Client: The target is a bacterial DUF501 domain-containing protein: MYLGGSGYLKDLEIVRKQIRKRISGFLKVSRRCRWGYPQVIMCYPLKEGKPFPTLYWLTCPYLNKCIGELESKGVILSLAKKVQDDIGIRRRLERANNEYARMRFSLLSDSIKEFLREKFPSYLESIRDRGIGGVSSTEGIKCLHAHLAYSLAGGETPVGEEVLKLLPSVECLDSPKCAMIESCR

The starting nanobody, numbered sequentially along its chain, is: QVQLQESGGGLVQAGGSLRLSCAASGTTFPIINTGWYRQAPGKERELVAGIIIGSLTKYADSVKGRFTISRDNAKNTVYLQMNSLKPEDTAVYYCAVEVWSDYEPGRYANYWGQGTQVTVSS

This is the structural model for those sequences.
């Protein structure tokens, strides 16, 4: 009998294969495709002894490929210009960054916050203050992956909204690519 | 309902070594923070060593350089290697974990083991 986490280990194995990297801060799946495979995961804000500012990680191989194509076409730059030119969009982006950081900070228990404050205050500051994609207060948009992941997890970000409009689909169009990934070692 | 099983305690001569293990069962949730605590008779329980997911470690000053905490994520097991043991290290050693809840961010459940006796003879 499982204790509230019956699918966690299965998801962890699939995610490891999706990203082809070791992952030590996987908390849960925040979005699944129609075939039930993870698209977005929630991550703990410390990894390999350092701050990990990405609360929501985009793991779907199809979506990662789509985002790579959008970035190679200069979409980050064009969206940054929209943010510069429209104070309403800028304010929405600021609110998105603040809410994202607040949610990430809330993942730290009081004991861990106190430990970091005492021994690694710059880590605590990074987790508290960095925005979506790890931006500082003077940076705009670094990464479309993080904005899309946040939107898919139910968050509000004007950048993620624009990315969603540019995607042909939020799911694989052919067969479930992750089924082949699941069957690999 | 996480169960923690400590092992590796016992009687050892001063200067000797012991390795404590804490194996977690009954959950597949991520363990965010694990600590080893000890309590000698008539004293308050104190943190000896802790390890946070992401590999940050913390040690009490009295054990720094002698004790090493480590974690095997595949086995959900945390180890405390205790070298150069002193009679002052005599205590019941407890494992405790914070486990992340899949309910809401910032929610944790804390669990304690039953304890394992460590006795260091002079």
């Amino acid at each position: 009998m499982y204790l509230g986490g019956s699918g966690y280990l299965k998801d962890l194995e699939i995610v490891r294969k999706q990203i082809r990297k070791r992952i030590s801060g996987f908390l849960k799946v925040s979005r699944r495709c129609r075939w039930g495979y993870p698209q977005v995961i929630m991550c703990y804000p410390l990894k390999e002894g350092k701050p990990f500012p990405t609360l929501y990680w985009l793991t779907c191989p199809y979506l990662n490929k789509c985002i790579g194509e959008l970035e190679s076409k200069g979409v980050i730059l064009s969206l940054a210009k929209k943010v510069q030119d429209d104070i309403g969009i800028r304010r929405r982006l600021e609110r998105a960054n603040n809410e994202y950081a607040r949610m990430r900070f809330s993942l730290l228990s009081d004991s861990i916050k106190e430990f970091l404050r005492e021994k690694f205050p710059s880590y605590l500051e990074s987790i508290r203050d960095r925005g979506i994609g790890g931006v500082s207060s003077t940076e705009g948009i670094k990464c479309l992956h993080a904005h899309l992941a946040y939107s898919l997890a139910g968050g509000e970000t004007p950048v993620g909204e624009e990315v969603l409009k540019l995607l042909p689909s939020v799911e694989c169009l052919d067969s479930p690519k992750c089924a082949m990934i699941e069957s690999c070692r | 309902q996480v169960q923690l099983q400590e092992s590796g305690g016992g009687l050892v001569q001063a200067g000797g070594s012991l390795r404590l293990s804490c194996a977690a069962s009954g959950t597949t949730f991520p363990i965010i923070n694990t600590g080893w605590y000890r309590q000698a008779p008539g004293k308050e329980r104190e943190l000896v060593a802790g390890i946070i997911i992401g590999s940050l470690t913390k040690y009490a000053d009295s054990v720094k350089g002698r004790f090493t905490i480590s974690r095997d994520n595949a086995k959900n097991t945390v180890y405390l290697q205790m070298n150069s043991l002193k009679p002052e290290d005599t205590a019941v050693y407890y494992c405790a974990v914070e486990v992340w809840s899949d309910y809401e961010p910032g929610r944790y459940a804390n669990y304690w083991g039953q304890g394992t006796q460590v006795t260091v003879s002079s």

Consultant: All structures and binding outcomes here are computed predictions, not laboratory measurements.

Client: The first step is Thr28Asp in CDR1. The threonine hydrogen-bonds to the backbone of target Gly5 and rests against target Leu9. How does the mutation alter the interaction?

Consultant: The predicted interaction is enhanced, and this design becomes the reference on which later steps build. Asp28 lies against target Gly5 but loses the hydrogen bond and the Leu9 contact, so the contacts don't explain the gain.

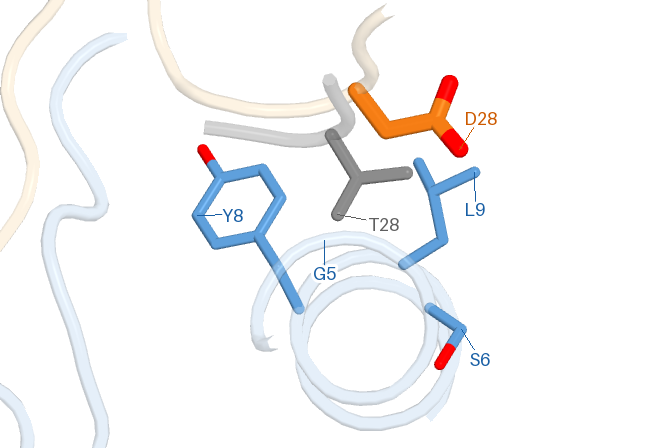
Thr28Asp, with the old side chain in gray, the new one in orange, and target Gly5, Ser6, Tyr8 and Leu9 in blue. Here and below, any dashes link polar atoms that lie close in one sampled model; the description keeps to bonds found in a majority of the models.

Client: CDR1's Asn33 only grazes target Ser111 and Ile112. With Asn33Tyr, would this be a poorer binder?

Consultant: No, it is predicted to be about as good, and the reference stays. Tyr33 finds no stable partner. Binder Gly106 gains a backbone hydrogen bond with target Ser106 while binder Tyr108 stops leaning on target Leu107, changes that may offset each other.

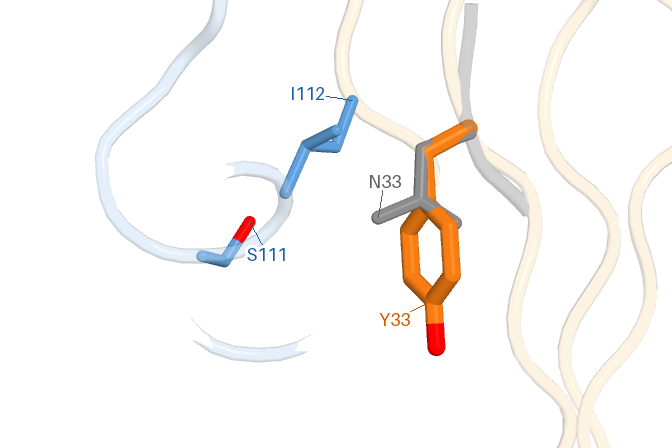
Asn33Tyr beside target Ser111 and Ile112.

Client: Suppose Ile32Leu and Glu98Asp come together. Ile32 in CDR1 touches target Tyr44, and Glu98 in CDR3 hydrogen-bonds to target Ser109. What happens to binding?

Consultant: It is expected to weaken sharply. The binder can't be placed reliably, so its new contacts are unknown, and this step can't divide the blame.

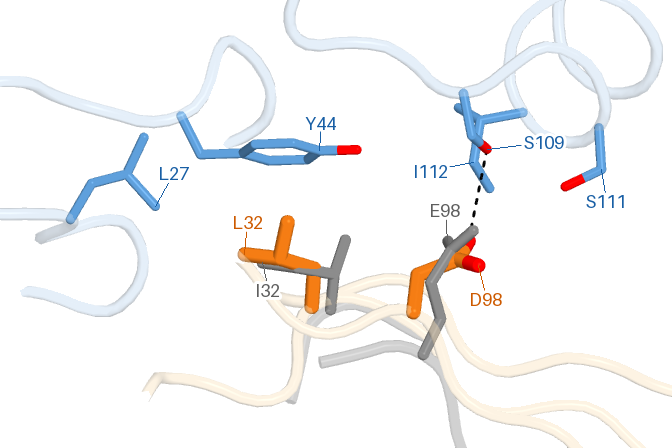
Ile32Leu and Glu98Asp with target Leu27, Tyr44, Ser109, Ser111 and Ile112.

Client: Ile53 in CDR2 sits against target Ser24 and Tyr44. How does Ile53Val alter the interaction?

Consultant: The modelled interaction is diminished. Val53 keeps target Tyr44 but loses Ser24, although binder Asp28 picks up target Tyr8. Valine is one carbon smaller, probably too short to span both loop residues.

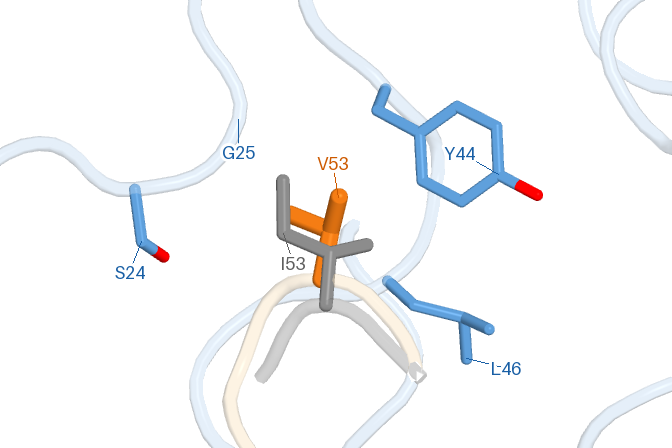
Ile53Val near target Ser24, Gly25, Tyr44 and Leu46.

Client: Suppose Ile53Val is paired with Arg107Ala in CDR3, where the arginine just brushes target Leu107. Is that a poorer binder than the reference?

Consultant: Yes, a far poorer one by prediction. Val53 again holds only target Tyr44, Ala107 has no lasting contact, and binder Tyr108 no longer rests on target Leu107. The drop exceeds that of Ile53Val alone, suggesting that the arginine matters, perhaps by positioning CDR3.

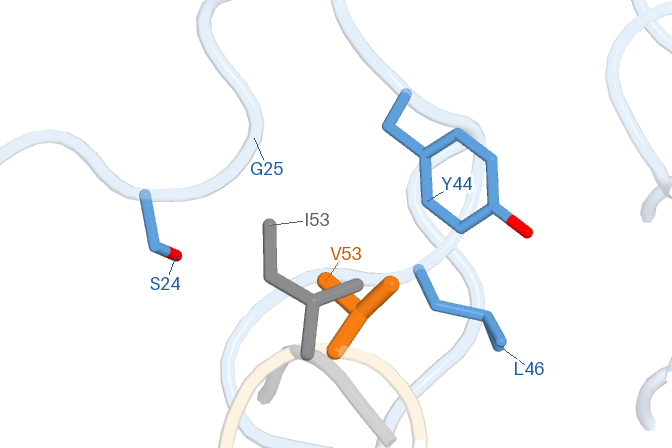
Ile53Val with target Ser24, Gly25, Tyr44 and Leu46.

Client: What happens with Asp28Asn plus Arg107Glu? The binder's aspartate touches target Gly5, and its arginine skims target Leu107.

Consultant: Predicted binding weakens greatly. Asn28 only grazes target Ser6 and Tyr8, and Glu107 engages nothing consistently, though binder Tyr108 gains target Leu108. One charge is removed and another reversed, and either could be responsible.

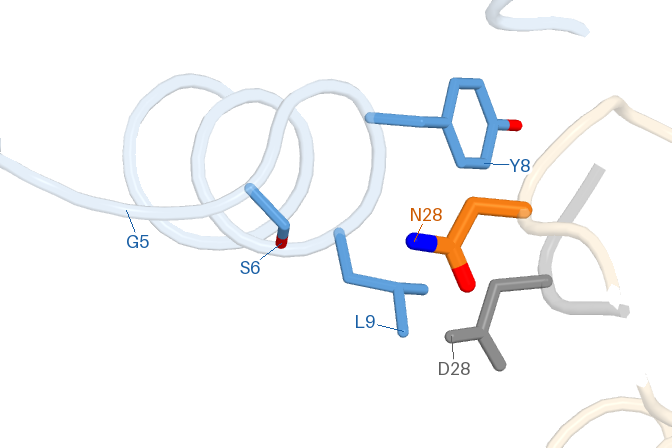
Asp28Asn near target Gly5, Ser6, Tyr8 and Leu9.

Client: How do Asp28Phe and Tyr108Val alter the interaction? Asp28 meets target Gly5, while CDR3's Tyr108 lies against target Leu107 and Ser109 and hydrogen-bonds to that leucine's backbone.

Consultant: The computed interaction is severely diminished, with no trustworthy placement of the binder. Valine lacks tyrosine's ring and hydroxyl, and phenylalanine replaces a small charged group with nonpolar bulk. Either might hurt.

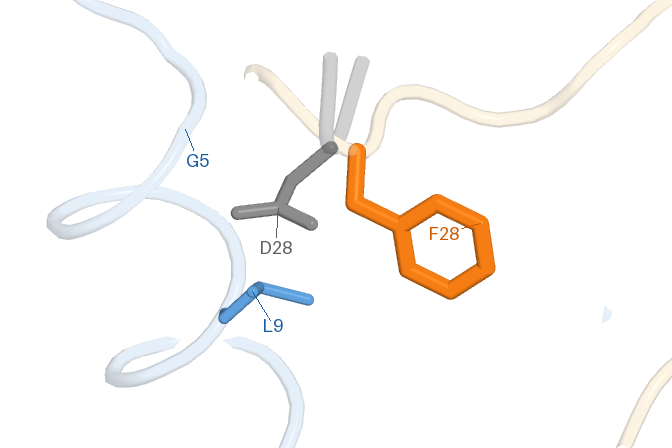
Asp28Phe beside target Gly5 and Leu9.

Client: Suppose CDR3 carries Trp100Phe and Gly106Arg. The tryptophan rests on target strand residues Leu27 and Lys28, and the glycine has no regular partner. Is the binder poorer?

Consultant: No, it is predicted to be better, and both mutations join Asp28 in the reference. Phe100 keeps target Leu27 and Lys28 and adds Met42 and Leu107, while Arg106 makes no stable contact. Binder Asn33 settles against target Ile112, and binder Arg107 against target Leu107, with which binder Tyr108 loses both its packing and its hydrogen bond. The smaller ring may fit this largely hydrophobic patch better, but neither mutation is tested alone.

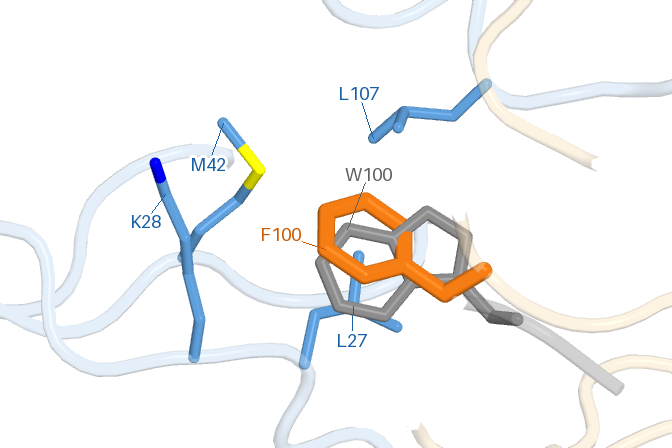
Trp100Phe among target Leu27, Lys28, Met42 and Leu107.

Client: What happens with Asn33Tyr and Leu56Gly? Asn33 now touches target Ile112, and CDR2's Leu56 nestles among target Leu46, Gly49, Phe115 and Phe120.

Consultant: Binding is expected to weaken. Tyr33 keeps target Ile112, but Gly56 loses all of the leucine's contacts. That lost hydrophobic packing is the likelier cause, since Asn33Tyr makes little difference on the earlier reference.

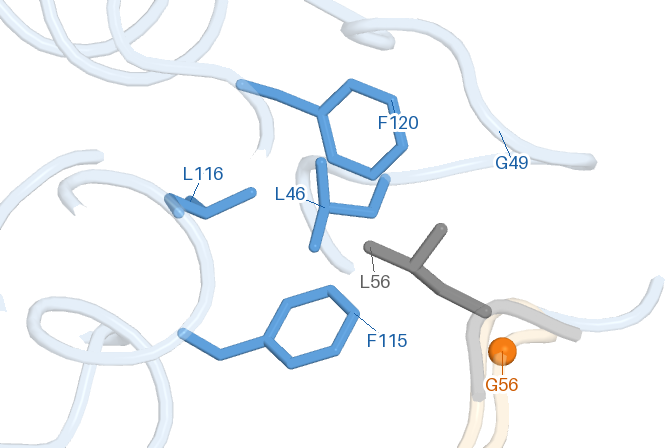
Leu56Gly with target Leu46, Gly49, Phe115, Leu116 and Phe120.

Client: How does Ile32Leu alone alter the interaction, given that the isoleucine lies against target Tyr44?

Consultant: The predicted interaction is diminished. Leu32 still touches target Tyr44, so the contacts offer no explanation. Moving the side chain's branch point may subtly change the fit or the shape of CDR1.

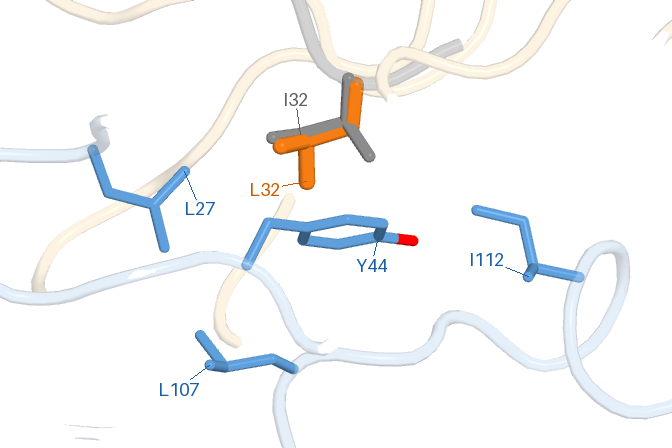
Ile32Leu near target Leu27, Tyr44, Leu107 and Ile112.

Client: And Leu56Gly alone, replacing the leucine that meets target Leu46, Gly49, Phe115 and Phe120? Is that a poorer binder?

Consultant: Yes, a poorer one as modelled. Gly56 holds none of those residues. Binder Arg107 gains a backbone hydrogen bond with target Ser106, binder Tyr108 reaches target Leu108, and binder Lys64 is no longer near the like charge of target Lys119. Apparently none of this makes up for leaving the hydrophobic cluster uncovered.

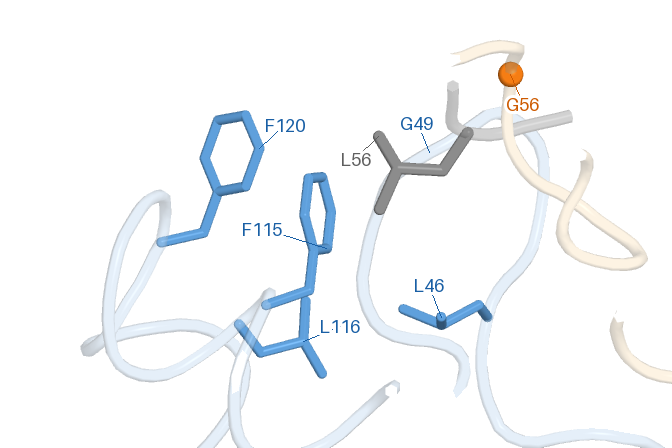
Leu56Gly beside target Leu46, Gly49, Phe115 and Phe120.

Client: Suppose Ile32Leu and Leu56Gly are combined, changing the residues on target Tyr44 and on that cluster. What happens to binding?

Consultant: It is predicted to weaken. Leu32 retains target Tyr44, Gly56 has no partner, and binder Arg107 gains target Met42. Each mutation is unfavorable alone, and neither appears to rescue the other.

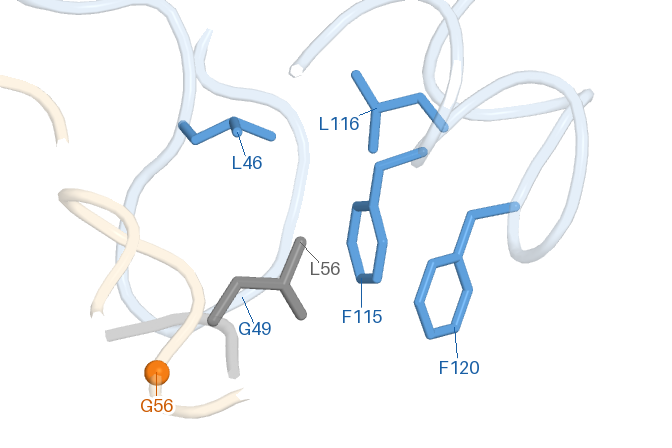
Leu56Gly near target Leu46, Phe115, Leu116 and Phe120.

Client: How does Ile32Leu with Ile53Val alter the interaction? Both isoleucines touch target Tyr44, and in this reference Ile53 also reaches target Ser24 and Gly25.

Consultant: The computed interaction is diminished. Both replacements keep target Tyr44, but Val53 loses target Ser24 and Gly25, and binder Gly54 loses its backbone hydrogen bond with target Glu48. The longer isoleucine may help seat CDR2 against these loops.

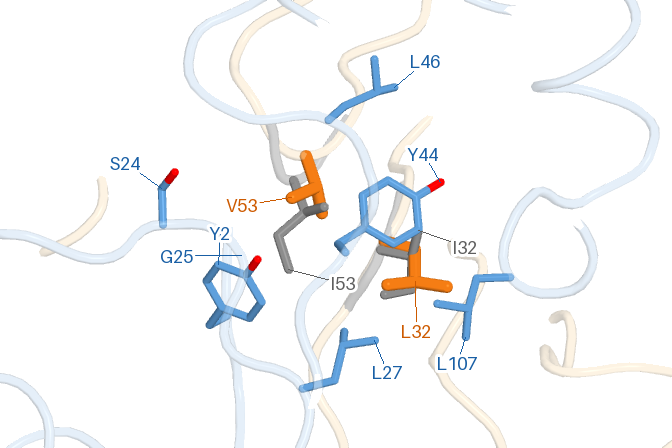
Ile53Val and Ile32Leu with target Ser24, Gly25, Leu27 and Tyr44.

Client: Would Asp28Gly with Tyr108Ser make a poorer binder? Asp28 now only brushes target Gly5 and Tyr8, and Tyr108 rests on target Ser109.

Consultant: Yes, a much poorer one in the prediction. Gly28 grazes target Gly5, and Ser108 has no dependable contact. Hydrogen bonds also vanish between binder Gly54 and target Glu48, and between binder Glu98 and target Ser111. Those losses elsewhere suggest a broader shift, which can't be pinned on either mutation.

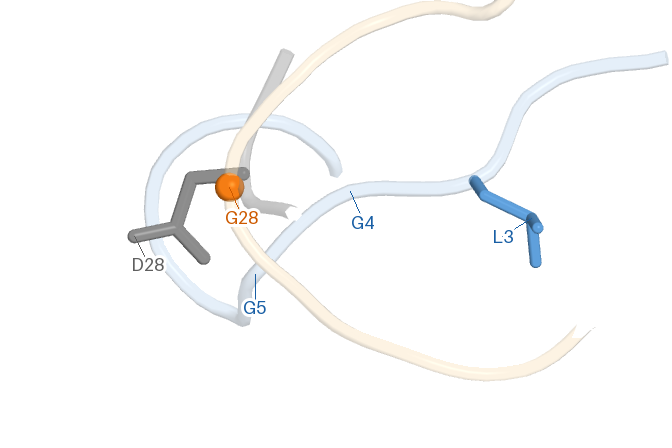
Asp28Gly beside target Leu3, Gly4 and Gly5.

Client: Binder Glu98 now hydrogen-bonds to target Ser109 and Ser111. What happens with Glu98Asp alone?

Consultant: Binding is expected to weaken. Asp98 loses both bonds, although binder Ile52 gains target Tyr44. The charge is unchanged, so the likely problem is reach, aspartate being one methylene shorter.

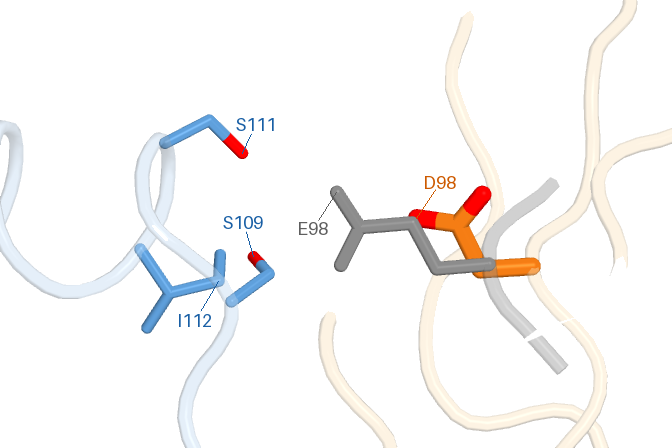
Glu98Asp near target Ser109, Ser111 and Ile112.

Client: How do Phe29Asn and Ile32Leu in CDR1 alter the interaction? Phe29 has no consistent target contact in the reference, and Ile32 touches target Tyr44.

Consultant: The predicted interaction is essentially unaltered, so the reference stays. Asn29 remains unengaged, and Leu32 keeps target Tyr44. Because Ile32Leu alone is unfavorable, Asn29 may compensate, but the contacts don't show how. Binder Ile53 even loses target Gly25.

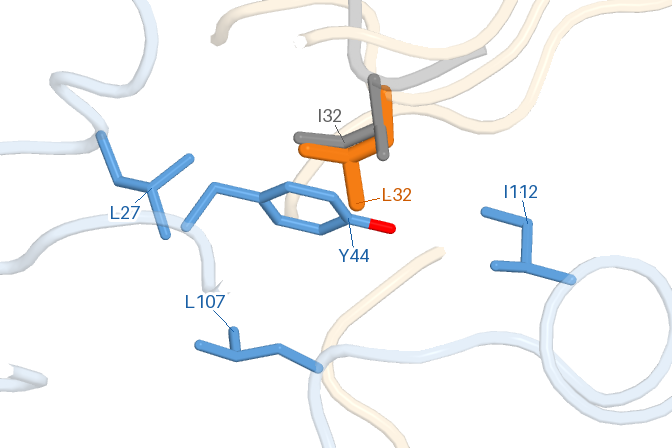
Ile32Leu with target Leu27, Tyr44, Leu107 and Ile112.

Client: Which design is best overall?

Consultant: The one carrying Thr28Asp, Trp100Phe and Gly106Arg. It is predicted to bind far better than the start, with moderate confidence in the modelled interface. Its sequence is: QVQLQESGGGLVQAGGSLRLSCAASGTDFPIINTGWYRQAPGKERELVAGIIIGSLTKYADSVKGRFTISRDNAKNTVYLQMNSLKPEDTAVYYCAVEVFSDYEPRRYANYWGQGTQVTVSS

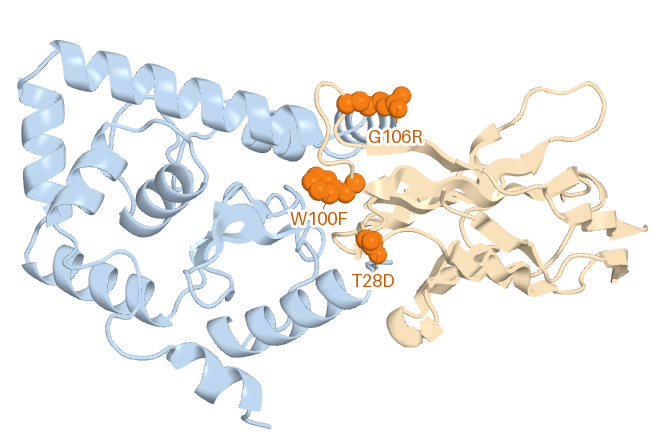
The whole final complex, with the target in pale blue, the binder in pale orange, and side chains that differ from the start as orange spheres.

Client: What does this target want from a binder?

Consultant: The predictions favor closely fitted hydrophobic side chains. In CDR2, that means Leu56 against target Leu46, Phe115 and Phe120, and Ile53 spanning target Ser24, Gly25 and Tyr44. In CDR1, Ile32 is preferred on the same tyrosine. In CDR3, Phe100 covers target Leu27, Lys28, Met42 and Leu107, though its benefit is seen only alongside binder Arg106.

Among the binder's polar residues, they favor Glu98, long enough to reach target Ser109 and Ser111, Arg107 beside target Leu107, and aspartate over threonine at position 28. The modelled interface also includes a salt bridge from binder Asp102 to target Lys28 and backbone hydrogen bonds from binder Gly54 to target Glu48 and Gly49, though no step mutates those positions.

The predictions argue against removing the binder's side chain at 56, shortening those at 53 or 98, or swapping in leucine alone at 32. Replacing binder Arg107 or shrinking Tyr108 also looks costly, although that evidence comes only from paired mutations.